Interviewer: The target is divalent-cation tolerance protein CutA: MLSSYVVILTTTPSRDVSLKIARELVERKLVACVNIIPGVYSVYTWKGKVEEAQEELLIMKTKRELIKEVIKLVKELHPYEVPEIISLNISEGYEEYLKWIDEVVTIRR

The starting nanobody, numbered sequentially along its chain, is: EVQLVESGGGLVKPGGSLRLSCAASGFTMSKSFNFWFRQAPGKEREFVSAIYRRGITNYADSVKGRFTISRDNAKNSLYLQMNSLRAEDTAVYYCVTWLGKGRSVDEYWGQGTLVTVSS

In silico complex, binder last:
């Protein structure tokens, strides 16, 4: 059984982009928390060519019901044409932390 | 064939106002990130303001409350309204765009327009 809590991952080209995304998401109550992890070295294929980049990883914690709204806002603020935005289910966690997520985010119906 | 052409720079007294314009061609501005940067004599280029694809804005602390970035999508043009100008605002102002390509960005700069704030 999947919990109602998720982690959403995205990668960005710089701290300025990371902070803008993180602050907008938290201020709009779409996520409870964003971790920003520097020092990500990415290797990927684009149009048949292997490319490399240094990036930052954002780890966002929120509820399943907010995934679509988070993706929409991240796309609006993300400079890439095809940004990485993926979600992972939280199977279980410290109950008081998960309850805090419920308290700080706002779900629209 | 991306082009950015700034205009509207000039000489203005402290406390005065100017409006900078940037005409874009070869791409749709509303589908890109658009910026104003400036470079004072002997200094590095510095961020002034940003407007994102759907109109979210950002400002450097030094200009917040005095400068307003805007975009006219019908004219494919970017603007910077500069009020309460100070001597330290003297710089060449650049229109900059980030155009996304897959998982990267191409960065384009205009030629710049000079703003001089002096008595």
């Amino acid at each position: 059984m999947l919990s109602s809590y998720v982690v959403i991952l995205t990668t960005t080209p710089s701290r300025d982009v990371s902070l803008k995304i993180a602050r907008e998401l938290v201020e709009r109550k779409l996520v409870a928390c964003v971790n920003i992890i520097p020092g990500v070295y990415s290797v990927y294929t684009w149009k048949g060519k292997v490319e490399e980049a240094q990036e930052e990883l954002l780890i966002m914690k929120t509820k399943r019901e907010l995934i679509k709204e988070v993706i929409k806002l991240v796309k609006e603020l993300h400079p890439y044409e095809v940004p990485e935005i993926i979600s992972l289910n939280i199977s279980e966690g410290y109950e008081e932390y998960l309850k805090w997520i419920d308290e700080v985010v706002t779900i629209r119906r | 064939e991306v082009q950015l052409v700034e205009s509207g720079g000039g000489l203005v007294k402290p406390g005065g106002s100017l409006r900078l314009s940037c005409a874009a061609s070869g791409f749709t501005m509303s589908k890109s990130f658009n910026f104003w940067f400036r470079q004072a004599p002997g200094k590095e280029r510095e961020f002034v303001s940003a407007i994102y694809r759907r109109g979210i804005t950002n400002y450097a602390d030094s200009v917040k409350g005095r400068f307003t970035i805007s975009r006219d999508n019908a004219k494919n043009s970017l603007y910077l309204q500069m009020n309460s100008l100070r001597a330290e605002d003297t710089a060449v102002y650049y229109c900059v765009t980030w155009l996304g390509k897959g998982r990267s960005v191409d960065e384009y700069w205009g030629q710049g327009t000079l703003v001089t704030v002096s008595s």

Designer: All structures and binding outcomes here are computed predictions, not laboratory measurements.

Interviewer: Would you expect G102→N with R103→L, in the binder's CDR3 loop, to help it engage the target?

Designer: No, they should hinder engagement. In the starting design, G102 hydrogen-bonds through its backbone to target E81 and V82. R103 lies against target Y44 and Y80 and forms salt bridges with E55 and E84, which leucine cannot do. The variant has no reliable pose, and neither edit can be blamed alone. The start remains the reference, the design that edits are made on and compared with.

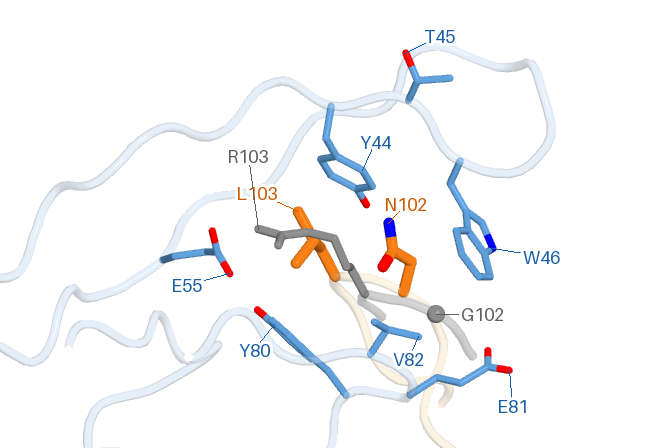
R103→L and G102→N near target Y44, E55 and E81, with old side chains gray, new ones orange and target residues blue. Throughout, dashed lines are the polar contacts of just the one model drawn; the discussion ignores those that don't recur across predictions.

Interviewer: Is the variant with Y52→R in CDR2 and G100→Y in CDR3 a stronger binder?

Designer: No, it is predicted to be weaker. Binder Y52 rests against target K20 and L77, while G100 only grazes target P79 and E81. Arginine might be repelled by K20, or tyrosine might crowd CDR3, but the variant's placement is too uncertain to tell.

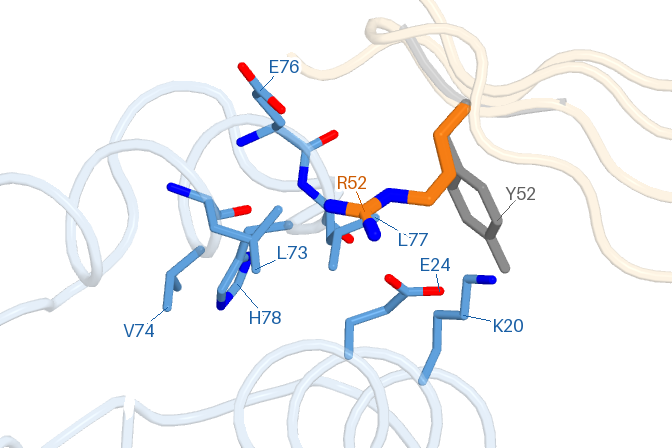
Y52→R, overlaid on the reference pose, near target K20, E24 and L77.

Interviewer: Is R103→S alone predicted to give the better binder?

Designer: No, it is predicted worse, with no dependable pose. Serine is short and neutral, so it probably cannot replace arginine's packing against target Y44 and Y80 or its pairing with the nearby glutamates.

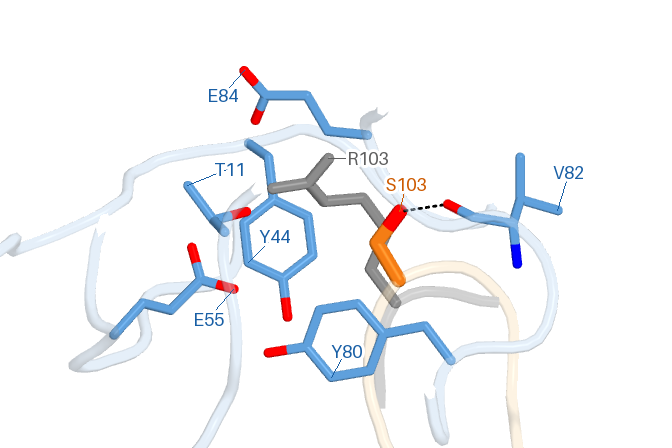
R103→S near target Y44, E55, Y80 and E84.

Interviewer: Where does S104→I, also in CDR3, land relative to the reference?

Designer: Above it in predicted binding, so it becomes the reference. Serine only brushes target P79 and Y80, and isoleucine makes no lasting contact. Elsewhere, binder I56 gains a backbone hydrogen bond to target E76, while W98 loses its packing against target P79 and G102 its bond to target V82. These contacts don't clearly explain the gain.

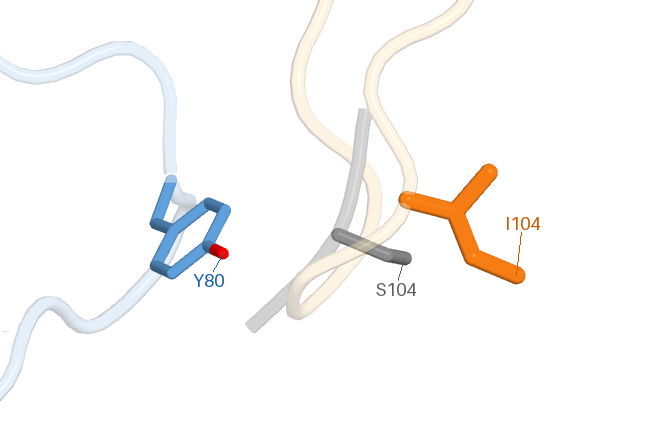
S104→I beside target Y80.

Interviewer: Is F33→I in CDR1, together with G102→F, an upgrade for binding?

Designer: No, it is a predicted downgrade. Binder F33 spans target E76, L77, H78 and P79, whereas the smaller isoleucine reaches only P79. F102 settles against target Y44, W46 and V82 but gives up glycine's backbone bonds to E81. Either loss could outweigh the new packing.

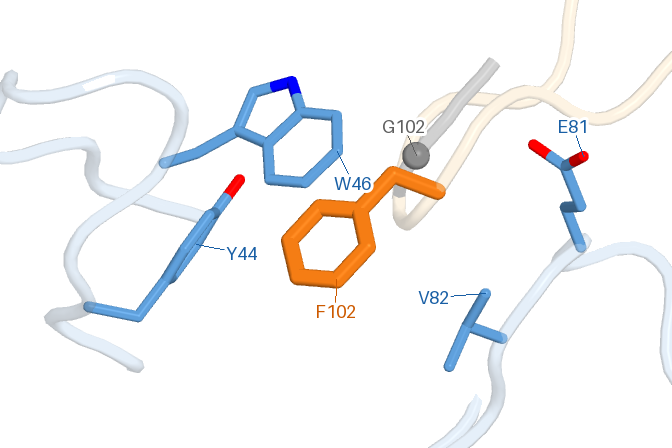
G102→F among target Y44, W46, E81 and V82.

Interviewer: Does the binder gain or lose affinity with R53→S in CDR2 and V105→K in CDR3?

Designer: It loses a great deal of predicted affinity and cannot be placed reliably. R53 hydrogen-bonds to the target backbone at K75, H78 and P79, and V105 sits against target P79 and Y80. Serine probably lacks the reach, and lysine brings charge to a nonpolar contact, though their effects aren't separated.

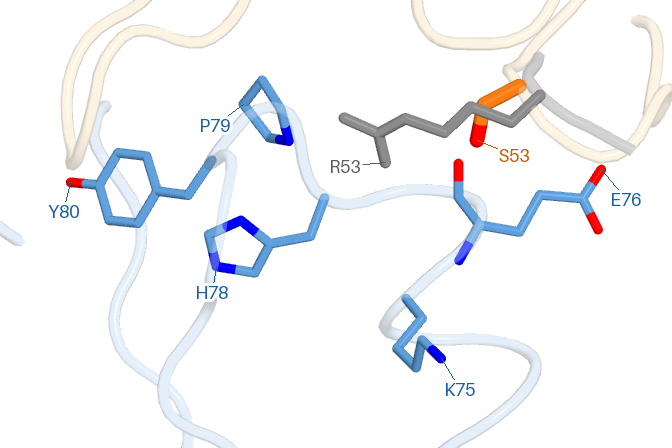
R53→S, overlaid on the reference pose, near target K75, H78 and P79.

Interviewer: Would you expect Y52→Q with W98→L to help engagement?

Designer: No, they should hinder it severely. Binder Y52 contacts target K20, E76 and L77, and W98, in CDR3, leans on target V17. Both edits remove broad aromatic surfaces from these helical residues. That may be the cost, but no trustworthy pose emerges to show it.

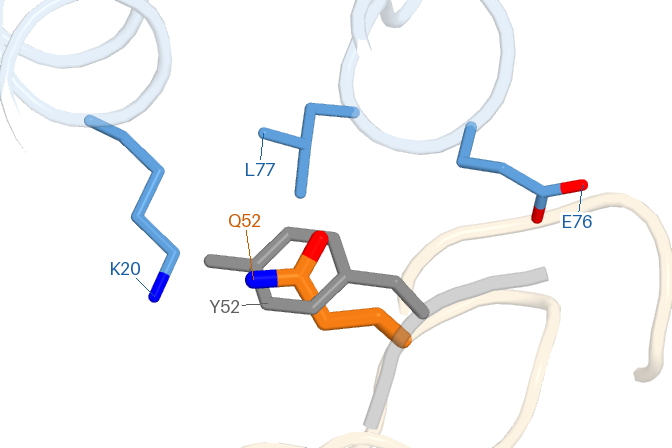
Y52→Q beside target K20, E76 and L77.

Interviewer: Is the variant with R54→Y in CDR2 and R103→W a stronger binder?

Designer: No, it is modelled as weaker. Y54 keeps the packing and backbone bond with target E76, touches K75 and removes a positive charge near K72. W103 still lies against target Y44 and Y80, adding contact with E84 and a bond to the V82 backbone. The salt bridge to target E55 disappears, however, which may matter more than those additions.

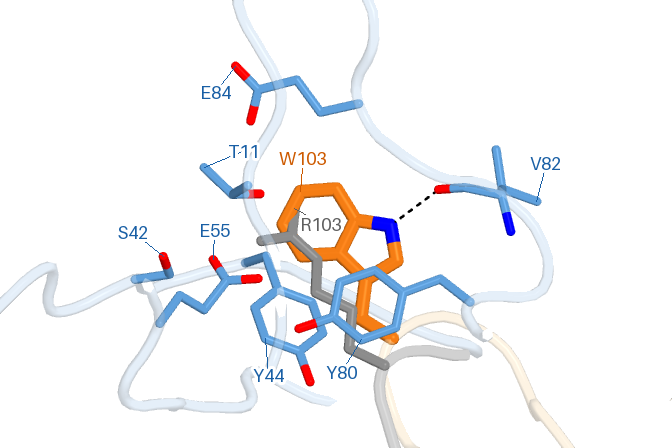
R103→W near target Y44, E55, Y80, V82 and E84.

Interviewer: Is N58→M in CDR2, with R103→G, predicted to bind better?

Designer: No, far worse, and its pose is unresolved. Binder N58 hardly reaches target K20, so it has little contact to lose. Glycine removes the whole side chain that meets target Y44, Y80 and E55, making it the likelier cause, although methionine may contribute.

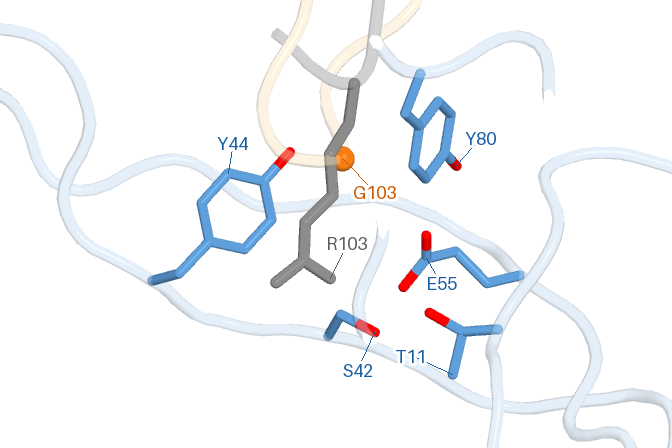
R103→G near target Y44, E55 and Y80.

Interviewer: Where does N58→D with R103→K land?

Designer: On par in predicted binding, so neither edit is carried forward from this trial. D58 turns a glancing contact with target K20 into a salt bridge. K103 keeps the tyrosine packing, pairs with target E55 and E84, and hydrogen-bonds to T11 and Y44. Against that, binder G102 loses its backbone bonds to target E81, so gains and losses may cancel.

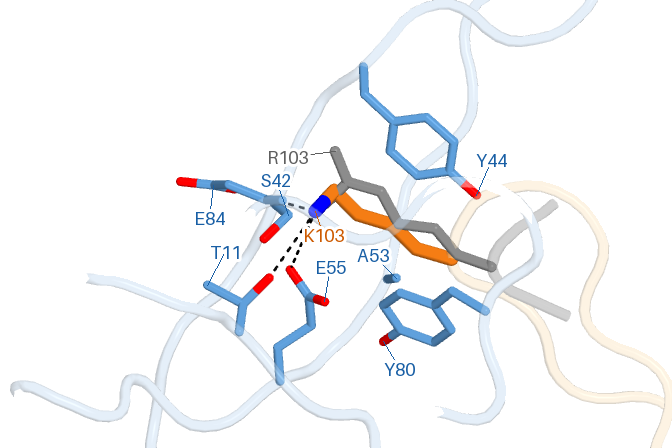
R103→K among target T11, Y44, E55, Y80 and E84.

Interviewer: Is V105→L an upgrade over the reference?

Designer: No, it is a large predicted downgrade. Binder V105 fits against the rings of target P79 and Y80. Leucine is also hydrophobic, but it is longer and branches farther from the backbone. With no credible pose for the variant, I can only infer that shape matters here.

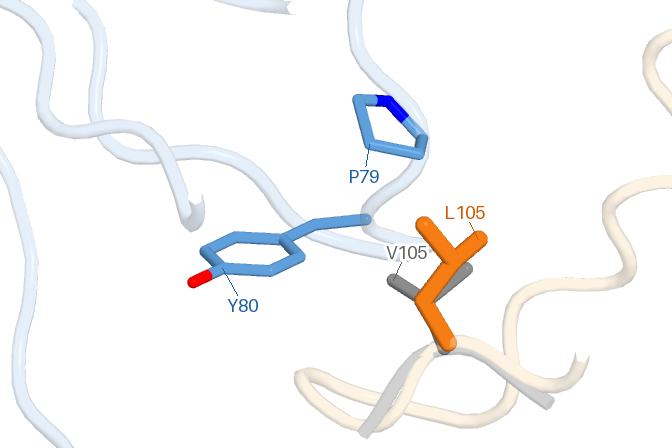
V105→L beside target P79 and Y80.

Interviewer: Does R103→K by itself gain or lose affinity?

Designer: It loses predicted affinity. Lysine again adds contacts with target T11, S42 and E84, and binder V105 picks up target P13, but G102 again lets go of target E81. Keeping the charge seems insufficient when the neighbouring backbone loses its hold. Since adding N58→D brings this variant level with the reference, that aspartate appears to compensate.

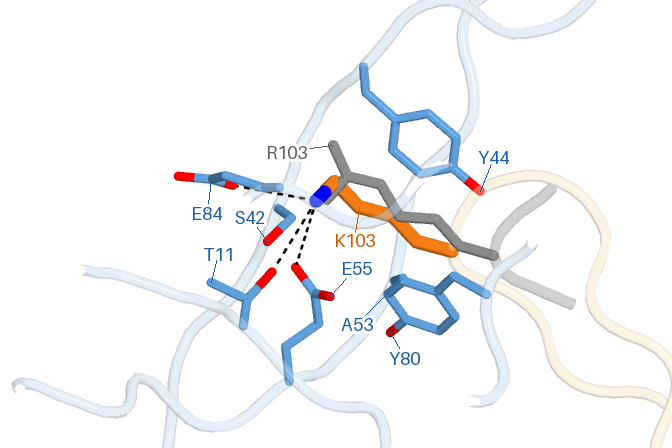
R103→K near target T11, S42, Y44, E55 and E84.

Interviewer: Would you expect R103→E to help the binder engage?

Designer: No, it should hinder engagement greatly. The edit puts a negative charge where arginine pairs with target E55, with E84 also close. Repulsion is a reasonable inference, though the prediction settles on no clear arrangement.

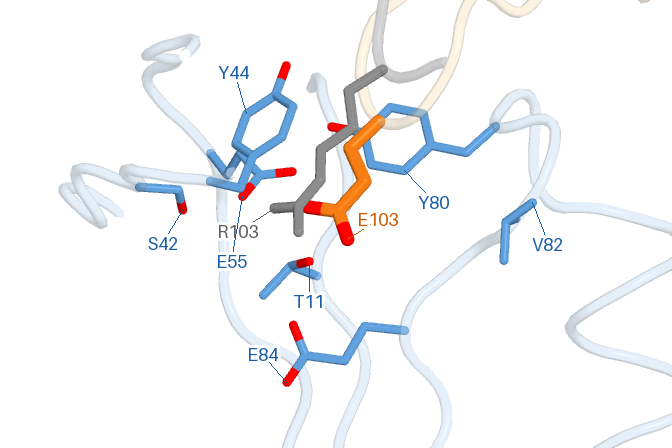
R103→E near target Y44, E55, Y80 and E84.

Interviewer: Is the Y52→W variant a stronger binder?

Designer: No, it is predicted to be much weaker, with no convincing placement. Tyrosine fits against target K20, E76 and L77, and tryptophan's larger ring system may not fit the same space. Being aromatic is apparently not enough.

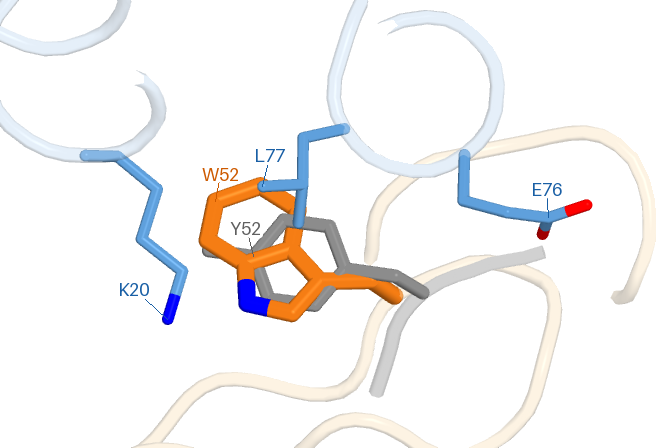
Y52→W beside target K20, E76 and L77.

Interviewer: Is G55→R with N58→D, both in CDR2, predicted to be the better binder?

Designer: Yes, predicted far better, and both join S104→I in the reference. G55 scarcely meets target E76, whereas R55 bonds to it through the backbone, and binder R53 now rests against it too. D58 forms the salt bridge to target K20 that neutral asparagine cannot, despite the like charge of target E24 nearby. The earlier lysine comparison suggests that D58 contributes, but this trial doesn't divide the credit.

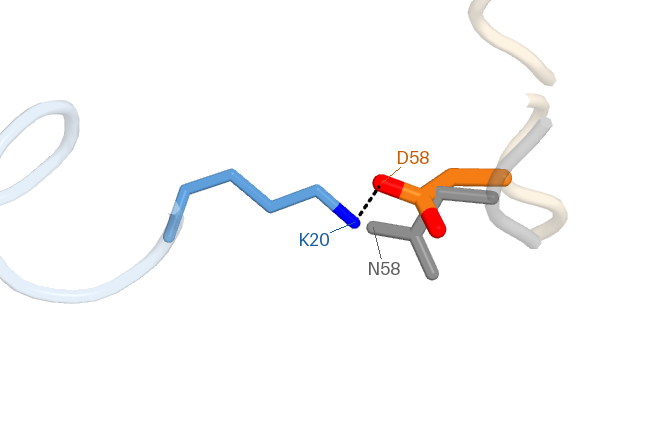
N58→D beside target K20.

Interviewer: Where does Y52→K with R53→K land against this reference?

Designer: Far below it in predicted binding. K52 replaces packing against target K20 and L77 with a like charge beside K20. K53 keeps bonds to the target backbone at H78 and Y80 but drops those at K75 and P79. Binder R54, R55 and I56 all lose their backbone bonds to target E76, suggesting that CDR2 loosens, even as R103 adds contacts with target T11, Y44 and E55.

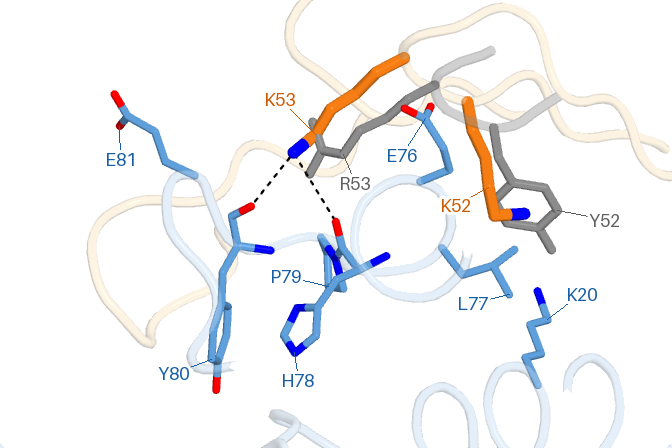
R53→K and Y52→K near target K20, E76, L77, H78 and Y80.

Interviewer: Is R53→K with R54→L an upgrade?

Designer: Yes, it is a predicted upgrade and becomes the reference. K53 reaches less of the target backbone than arginine, but holds H78 and Y80 and adds a backbone-to-backbone bond with E76. L54 gives up a salt bridge to target E76 while keeping its packing and backbone bond there. It also removes a positive charge near target K72, which may help, although binder R55 now sits close to that lysine. Since K53 is tolerated here, Y52→K looks the likelier cause of the previous trial's loss.

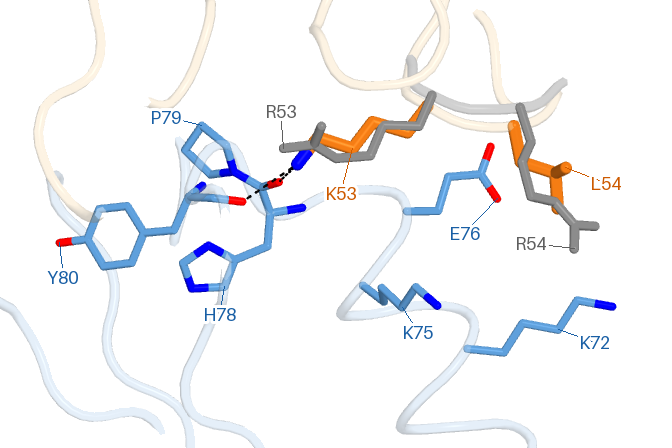
R53→K and R54→L near target K72, E76, H78 and Y80.

Interviewer: Does D58→S with R103→F gain or lose affinity?

Designer: Predicted affinity falls sharply. Binder S58 offers target K20 a hydrogen bond in place of a salt bridge. F103 still contacts target Y44 and Y80 but cannot pair with E55. Both positions stay in contact while losing their charges, which suggests that electrostatics matters at one or both.

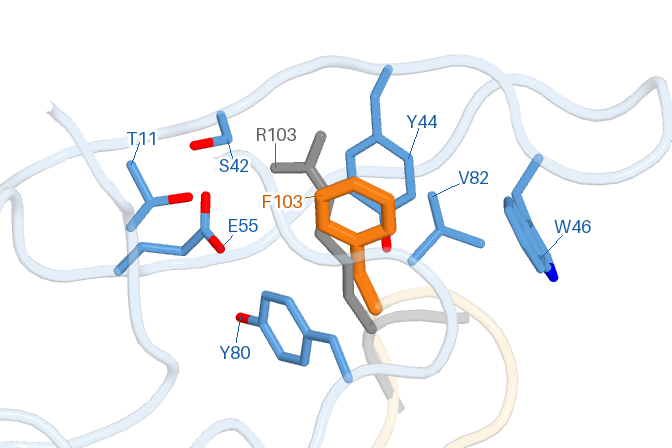
R103→F near target Y44, E55 and Y80.

Interviewer: Would you expect K53→Q with G102→Y to help engagement?

Designer: No, they should hinder it badly. Binder Q53 hydrogen-bonds to target K75 and the H78 backbone but loses lysine's contacts with E76 and Y80. Y102 keeps the bonds to target E81 and adds packing against Y44, W46 and V82, while binder R103 gains a salt bridge to target E84. The losses at 53 may dominate, or tyrosine may strain a loop suited to glycine. The contacts don't settle which.

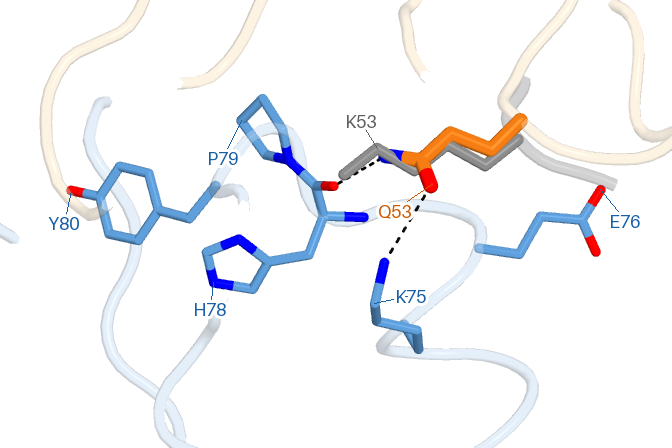
K53→Q near target K75, E76, H78 and Y80.

Interviewer: Which design is best overall?

Designer: The one carrying R53→K, R54→L, G55→R, N58→D and S104→I. Its interface is confidently modelled, and it is predicted to bind far better than the start: EVQLVESGGGLVKPGGSLRLSCAASGFTMSKSFNFWFRQAPGKEREFVSAIYKLRITDYADSVKGRFTISRDNAKNSLYLQMNSLRAEDTAVYYCVTWLGKGRIVDEYWGQGTLVTVSS

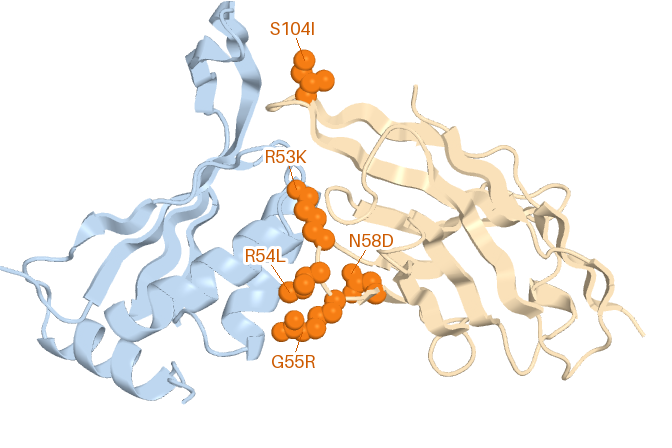
The whole final complex, with the target pale blue, the binder pale orange and side chains that differ from the start as orange spheres.

Interviewer: What does this target want from a binder?

Designer: The predictions favor a CDR2 whose backbone, from 53 through 56, hydrogen-bonds to target E76. Around it, they favor tyrosine at binder 52 against target K20 and L77, a long positive side chain at 53 reaching the target backbone around H78, and aspartate at 58 facing target K20. Binder L54 and R55 belong to the favored combination, though neither is tested alone. In CDR1, phenylalanine at 33 covers target L77 through P79.

In CDR3, they favor arginine at 103, which combines packing against target Y44 and Y80 with a salt bridge to E55. Beside it, they favor glycine at 102, with its backbone bonded to target E81, isoleucine at 104 for reasons that remain unclear, and compact valine at 105 against target P79 and Y80.

They argue against removing or reversing the charge at binder 103 and, less directly, against a positive charge at 52 or bulk at 102. Even the conservative edits Y52→W, R103→K and V105→L each lower predicted binding, so the favored side chains appear to match this surface in shape as well as chemistry.